# Side-chain replacements in a nanobody designed against a MATH domain-containing protein

The target is a MATH domain-containing protein from Brassicaceae.

Target sequence: MGLEFRAKNQHLRTACMNVLLSLIETLCQSPQELSEEDLVEADNALAYMKDAGFKVDWLKKKLEEVK

Starting nanobody, numbered sequentially along the chain: DVQLVESGGGLVQAGGSLRVSCAASGRTDSIYAMGWFRQAPGKEREFVAAIRWRSGSTYYADSVKGRFTISRDSAKNTVYLQMNSLKPEDTAVYYCAAVSRGGFFSLLLGENANYWGQGTQVTVSS

Here is the predicted structure of the unmutated complex.
């Protein structure tokens, strides 16, 4: 899947990067800290980031492995 | 059941510095992260910074990176925002925000938080 980056809003790009960094930290260091509510919210955030042009399939796969 | 009280706002000249604080009380054991938003007159509220309570990891909006520093004192349930190299466009009401587990990604996306303070005015003169 070739997802081209289309987001032009710098604030949106930074917000999505912050979510990515937070999720990476959690999944790599403390995956047990994620509740089911956190996992649903993470899925929704990843979908939002994908629509904004971020390539997030690798992270979505990693999130599924924690479930 | 979580109350947030900001302090430290004021008037400062461009290029100056100011530190704002936010003390949390009530059910503070439910706090997963805290952060700062700001709202200038006629504009929408925007994300400024957040800190994850347990790890201390920090996150910033592009407009404030390198100038603002968020920190915490977990013994006092207090978060700080050190604002350096202030610009007139930093003029806003600064709101403290806190989230419980499940709200953190909404906080980072700049969308919402579970608890809000009443705000403290920061005015940067040119």
């Amino acid at each position: 899947m070739g997802l081209e980056f289309r987001a032009k809003n710098q604030h949106l790009r930074t917000a999505c990067m912050n979510v990515l960094l937070s999720l990476i930290e959690t999944l790599c260091q403390s995956p047990q800290e994620l509740s089911e509510e956190d996992l649903v919210e993470a899925d929704n955030a990843l979908a939002y980031m994908k629509d904004a042009g971020f390539k997030v399939d690798w992270l979505k796969k990693k999130l599924e492995e924690v479930k | 059941d979580v109350q947030l009280v900001e302090s430290g706002g004021g008037l400062v000249q461009a290029g100056g510095s100011l530190r704002v604080s936010c003390a949390a009380s009530g059910r503070t054991d439910s706090i997963y992260a805290m952060g700062w938003f700001r709202q200038a007159p006629g504009k929408e509220r925007e994300f400024v910074a957040a800190i994850r309570w347990r790890s201390g990891s920090t996150y910033y909006a592009d407009s404030v990176k390198g100038r603002f520093t968020i920190s915490r004192d977990s013994a006092k349930n207090t978060v700080y925002l050190q604002m350096n190299s202030l610009k007139p466009e930093d003029t806003a009401v600064y709101y403290c925000a806190a989230v419980s587990r499940g709200g953190f990604f909404s906080l980072l996306l700049g969308e919402n938080a579970n608890y809000w303070g009443q705000g403290t005015q920061v005015t940067v003169s040119s």

All structures and effects on binding described here come from computation, not from experiment.

## CDR2 at Glu25 and CDR3 along the Glu41 helix

The first trial, S57L, replaces a CDR2 serine of the binder that hydrogen-bonds to the target's Glu25. In the presence of S57L, predicted binding appears diminished. The variant cannot be placed reliably on the target. Leucine has no hydroxyl to offer the carboxylate, which probably explains the loss.

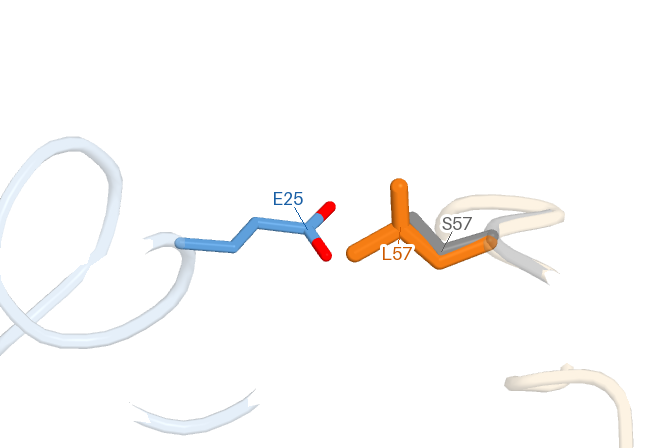
S57L near target Glu25, with the old side chain in gray, the new one in orange and target residues in blue. Throughout, dashed lines are the polar contacts of just the one model drawn; some don't hold up in repeat predictions, and the text doesn't count them.

G102T adds a side chain to a CDR3 glycine whose backbone hydrogen-bonds to the target's Asp38. Predicted binding, given G102T, stays about level. Thr102 rests against target Glu37, while the backbone bonds from this position to Asp38 and from binder Phe105 to Glu41 disappear. The changes may offset each other, and glycine is kept.

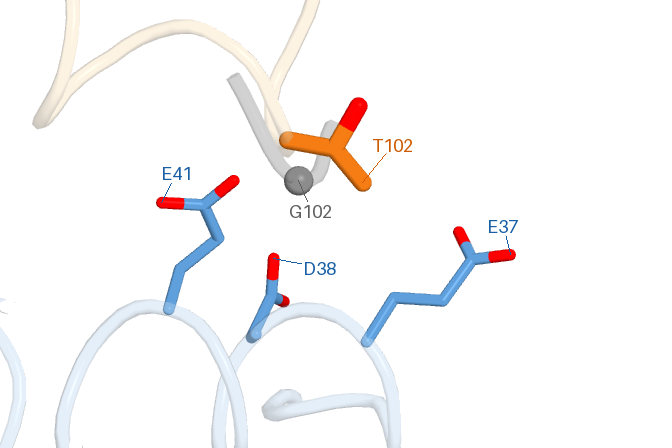
G102T with target Glu37, Asp38 and Glu41.

S106T alters a CDR3 serine that hydrogen-bonds to target Glu41 through both backbone and side chain. Following S106T, the target is expected to be bound better, and the variant becomes the working design. Thr106 makes the same bonds, so the contacts do not explain the gain. Its branched side chain may help hold the hydroxyl in position.

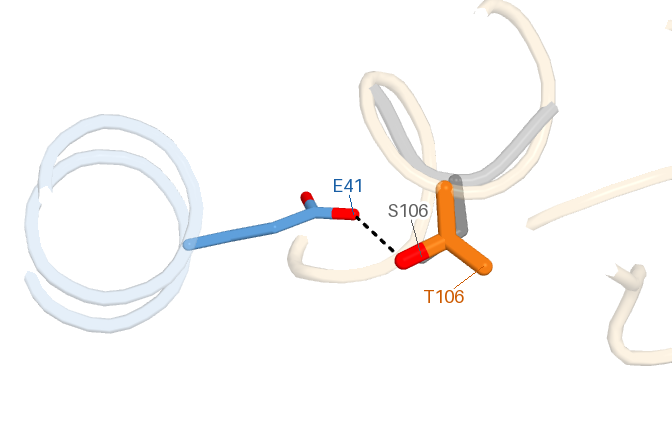
S106T beside target Glu41.

F104Y adds a hydroxyl to a CDR3 phenylalanine that engages target Glu41 through its backbone. After F104Y, the binder shows a predicted loss in affinity, and Phe104 stays. No dependable binding arrangement emerges, and the cause is unclear, since tyrosine could in principle make the same backbone bond.

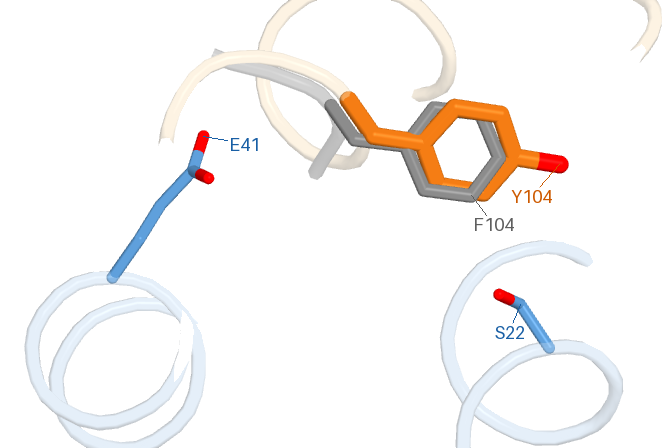
F104Y with target Ser22 and Glu41.

F105L shrinks a CDR3 residue that lies against target Val19, Leu23, Glu41 and Ala42 and bonds to Glu41 through its backbone. The predicted effect on binding is strongly favorable, and Leu105 is carried forward. The leucine contacts Val19, Asn44 and Tyr48. Binder Tyr32 now reaches Glu37 and Asp38, while Arg101 and Gly102 give up their polar bonds to the target. A smaller hydrophobic side chain may fit between the target's helices more easily than the ring.

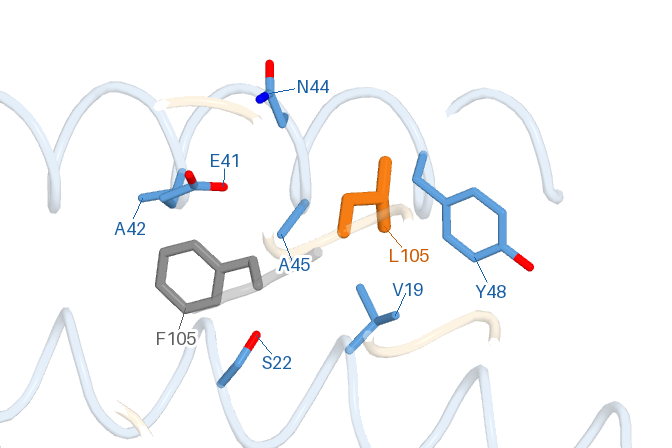
F105L among target Val19, Glu41, Ala42, Asn44 and Tyr48.

L105N exchanges that leucine, with its contacts to Val19, Asn44 and Tyr48, for a polar residue of similar size. In its presence, modelled binding appears greatly diminished, so leucine remains. The binder shifts on the target and Tyr32 loses its contacts. Asn105 hydrogen-bonds to Ser22 and Glu41, but these bonds apparently cannot repay the cost of putting an amide against the nonpolar Val19 and Ala45.

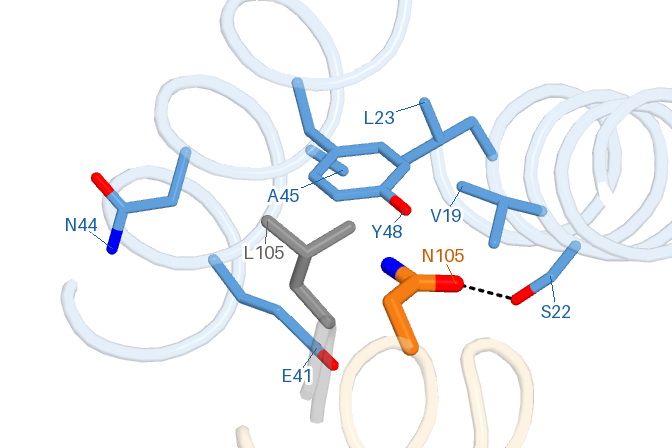
L105N with target Val19, Ser22, Glu41 and Ala45.

## CDR2 at Thr26 and CDR3 at Tyr48

R52N shortens a CDR2 arginine that hydrogen-bonds to target Thr26 and to the backbone of Ser22. Predicted binding, given R52N, drops sharply, and the replacement is discarded. Asn52 makes no lasting contact with the target, and Tyr32 again disengages. Asparagine probably lacks both the reach and the positive charge that suit this acidic surface.

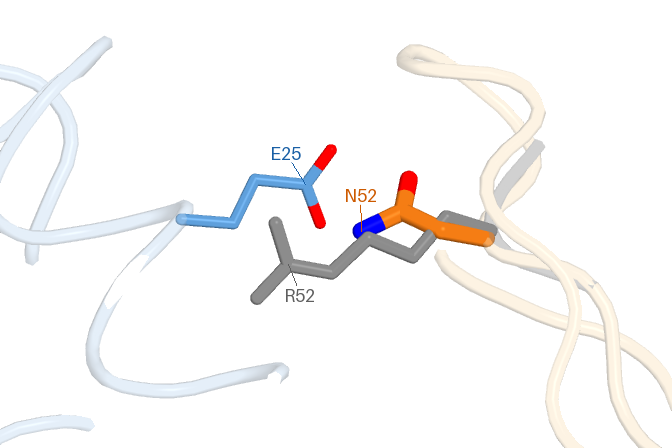
R52N near target Glu25.

L109H replaces a CDR3 leucine that sits against target Tyr48. Following L109H, the target is expected to be bound far worse than by the working design, which keeps Leu109. The modelled placement becomes uncertain. A polar imidazole is likely a poor match for the hydrophobic patch around Ala15, Val19 and Tyr48.

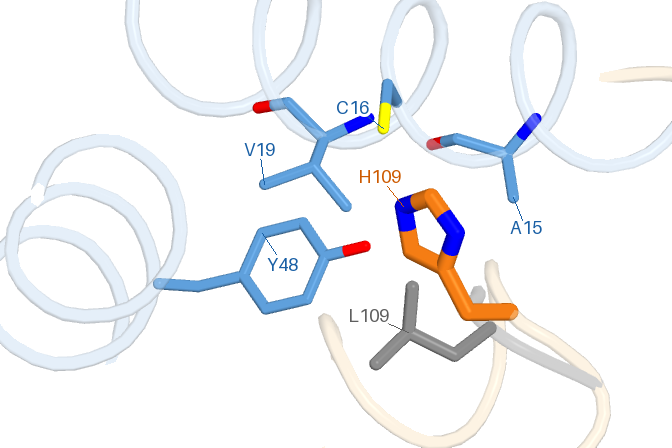
L109H with target Ala15, Cys16, Val19 and Tyr48.

E111W changes a CDR3 glutamate that has no persistent contact with the target. After E111W, the binder shows a predicted gain in affinity, and Trp111 enters the working design. The indole lies against target Tyr48, and Arg101 and Gly102 recover their polar bonds as Tyr32 lets go. The benefit plausibly comes from covering the tyrosine, and perhaps from removing a negative charge near an acidic target.

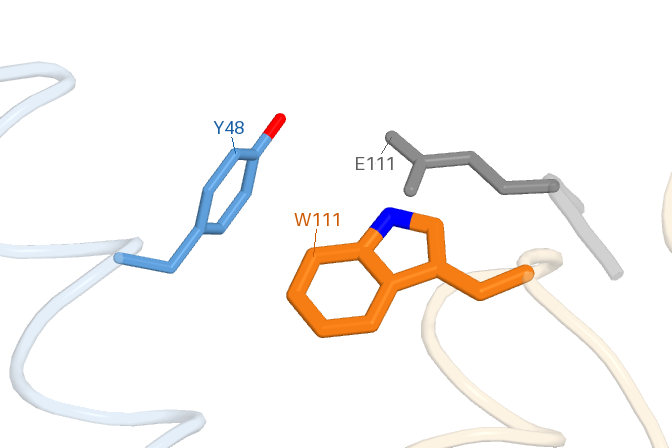
E111W beside target Tyr48.

## CDR3 at the acidic stretch from Glu33 to Asp38

R101K swaps a CDR3 arginine that forms a salt bridge with target Asp38 and hydrogen-bonds to the backbone of Glu33. The predicted effect on binding is neutral, and arginine stays. Lys101 reproduces both interactions, suggesting that the two long, basic side chains are interchangeable here.

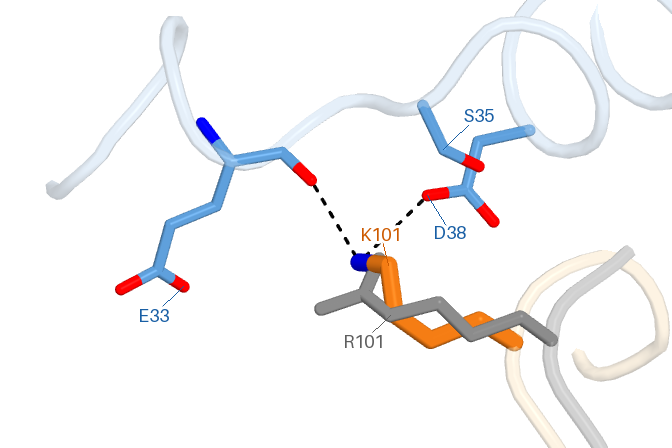
R101K with target Glu33, Ser35 and Asp38.

The next trial combines R101H, at the arginine bonded to Glu33 and Asp38, with W111F, at the tryptophan touching Tyr48. In the presence of both, predicted binding appears enhanced, and both are carried forward. His101 nestles against target Ser35 and Asp38 and hydrogen-bonds to the latter. Phe111 keeps the Tyr48 contact, which Leu109 now shares. This trial alone cannot apportion the gain between the replacements.

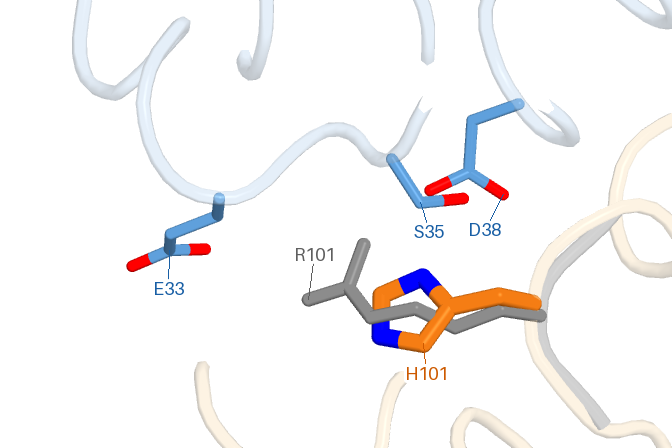
R101H with target Glu33, Ser35 and Asp38.

G102S places a small polar side chain on the glycine whose backbone bonds to Asp38. Computed binding, given G102S, drops steeply, and glycine is retained. Ser102 touches Glu37, but the backbone bond is gone and His101 no longer lies against Ser35 and Asp38. Threonine was tolerated next to Arg101, so the penalty may reflect a closer fit required by histidine.

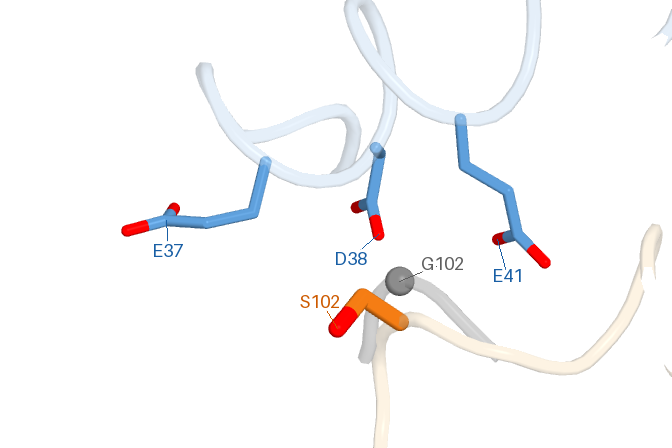
G102S with target Glu37, Asp38 and Glu41.

G102N puts an amide on the same Asp38-bonded glycine. Following G102N, the target is predicted to be bound much worse, leaving the working design unchanged. Asn102 contacts Glu37 and Asp38 and keeps the backbone bond, so loss of that bond cannot be the general explanation. As with serine, His101 loses Ser35 and Arg52 loses its salt bridge to Glu33, which suggests that a side chain here disturbs neighboring interactions.

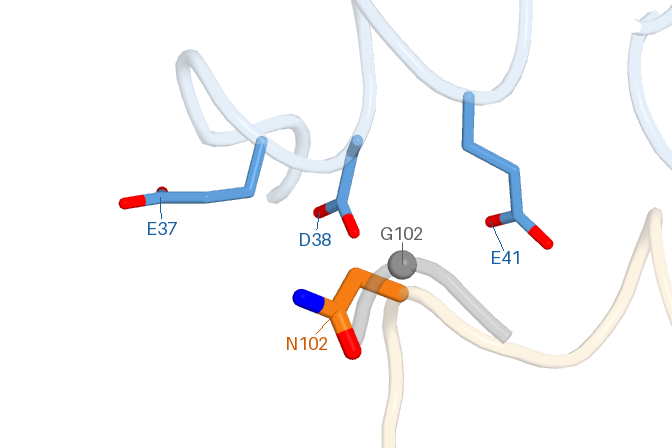
G102N with target Glu37, Asp38 and Glu41.

## The hydrophobic patch and its polar borders

R52L and L109I are tested together. Binder Arg52 at this stage forms salt bridges with Glu25 and Glu33, and Leu109 contacts Ala15, Val19 and Tyr48. After these replacements, the binder shows a large predicted loss in affinity, and neither is kept. The variant has no well-defined position on the target. Removing the arginine's charge is a plausible cause, consistent with R52N, but the isoleucine's contribution cannot be separated.

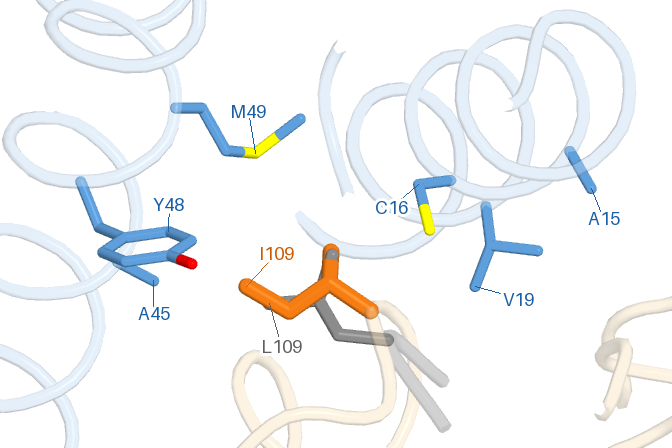
L109I with target Ala15, Val19 and Tyr48.

H101R restores the original arginine in place of the histidine that contacts Ser35 and Asp38, leaving Phe111 in place. The predicted effect on binding is strongly unfavorable, so His101 stays. Arg101 regains the Asp38 salt bridge and the bond to the Glu33 backbone, but lacks the histidine's close packing. The compact ring thus seems to be worth more than the salt bridge. This reversal also points to R101H as the source of the earlier joint gain.

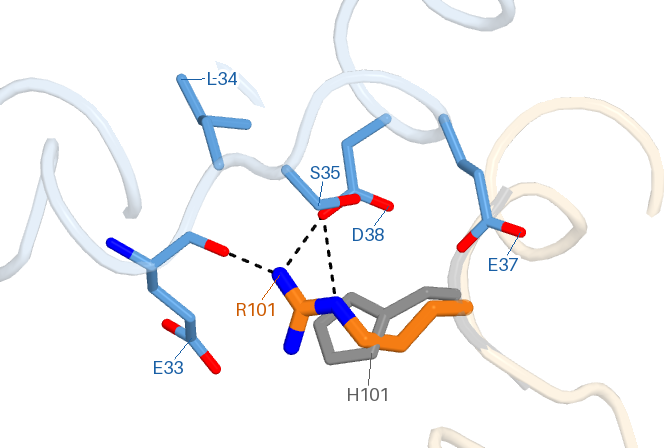
H101R with target Glu33, Ser35 and Asp38.

G102Y and L109F introduce aromatic rings at the glycine bonded to Asp38 and the leucine touching Ala15, Val19 and Tyr48. In their presence, modelled binding appears greatly diminished, and both are dropped. Tyr102 touches Glu37 and keeps the backbone bond, while Phe109 spreads across Cys16, Val19, Ala45, Tyr48 and Met49. His101 again loses Ser35, as it does with serine or asparagine at position 102. That casts suspicion on the tyrosine, although neither replacement is isolated.

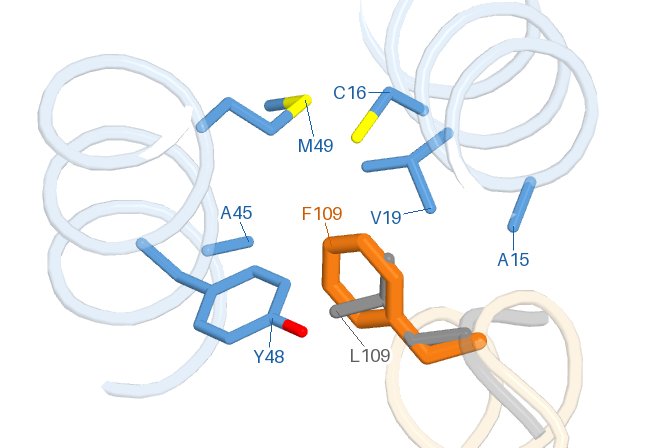
L109F among target Cys16, Val19, Ala45, Tyr48 and Met49.

F104Y is now tested in the current working design, where Phe104 still bonds to Glu41 through its backbone. Predicted binding, given F104Y, stays roughly level, and phenylalanine is kept. Tyr104 preserves the bond and adds no contact of its own. The contrast with its earlier loss suggests that tolerance of the hydroxyl depends on the rest of the loop.

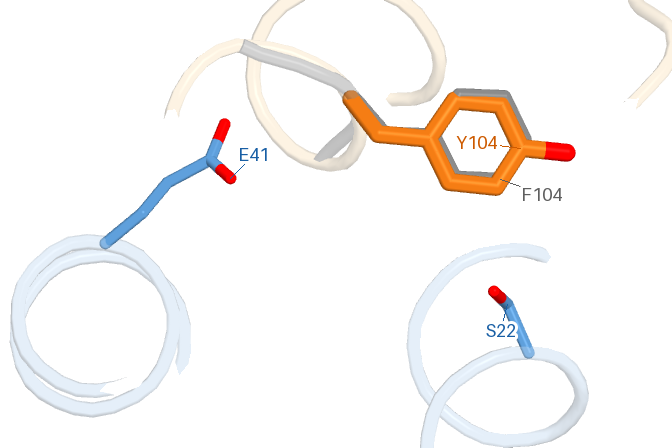
F104Y with target Ser22 and Glu41.

R54Y replaces a CDR2 arginine that by now only grazes target Glu33. Following R54Y, the target is expected to be bound about as well as before, and the replacement is not adopted. Tyr54 makes no stable contact, while binder Tyr32 moves in to hydrogen-bond to Glu33. Position 54 seems to contribute little in this design.

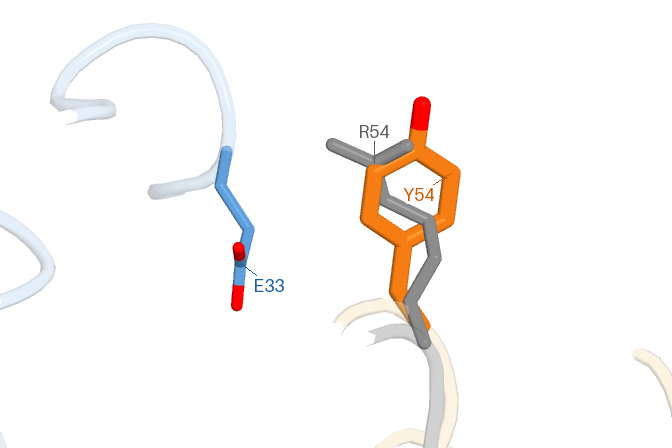
R54Y near target Glu33.

L105I moves the branch point of the leucine that now contacts Val19, Leu23, Glu41, Ala42 and Ala45 and bonds to Glu41 through its backbone. After L105I, the binder shows a predicted loss in affinity, so leucine is retained. Ile105 keeps all these contacts, but Leu109 and Phe111 both lose Tyr48. Branching next to the backbone may displace the remainder of the loop.

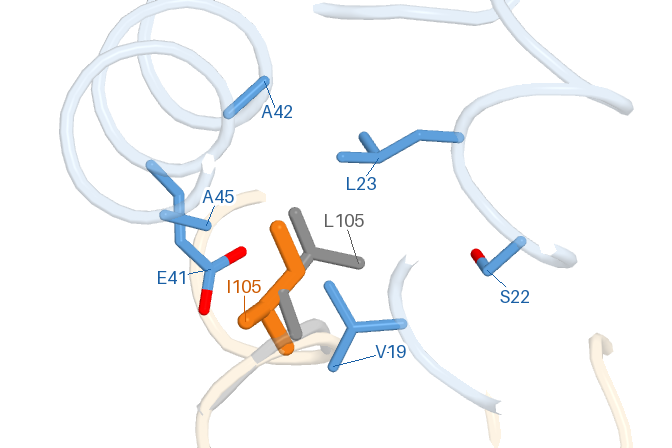
L105I among target Val19, Leu23, Glu41, Ala42 and Ala45.

## The interface as a whole

The best design carries R101H, F105L, S106T and E111F relative to the start. It is predicted to bind far better than the starting nanobody, and its interface is modelled with confidence.

Final sequence: DVQLVESGGGLVQAGGSLRVSCAASGRTDSIYAMGWFRQAPGKEREFVAAIRWRSGSTYYADSVKGRFTISRDSAKNTVYLQMNSLKPEDTAVYYCAAVSHGGFLTLLLGFNANYWGQGTQVTVSS

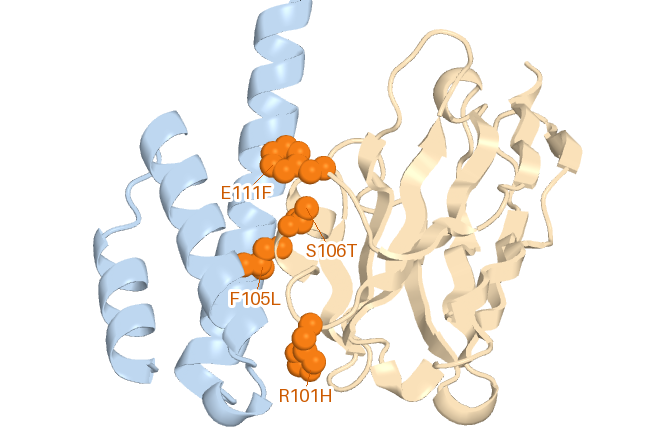
The final complex, with the target in pale blue, the binder in pale orange and side chains that differ from the start as orange spheres.

The predictions favor a hydrophobic CDR3 surface over the target's helices. Position 105, facing Val19, Leu23, Ala42 and Ala45, does best with leucine, ahead of phenylalanine, isoleucine and asparagine. Leu109 covers Ala15, Val19 and Tyr48, and an aromatic residue at 111 adds contact with Tyr48, with no evidence that phenylalanine surpasses tryptophan.

Around this core, the predictions favor hydrogen-bond donors for the target's acidic residues: threonine at binder position 106 for Glu41, histidine at 101 for Asp38, serine at 57 for Glu25, and a long, positively charged arginine at 52 for Glu25 and Glu33. The CDR3 backbone also bonds to Asp38 and Glu41. Binder Ser55, Tyr59, Tyr60, Asp62 and Leu108 contact the helix running from Thr14 to Glu25, but are untested. In the final design, positions 54 and 104 accept tyrosine without benefit.

The changes to avoid, on these predictions, are polar side chains at 105 or 109, a side chain at 102 next to His101, and removal of Arg52 or the Ser57 hydroxyl. Added hydrogen bonds or salt bridges do not by themselves improve computed binding, as Asn105 and the restored Arg101 show.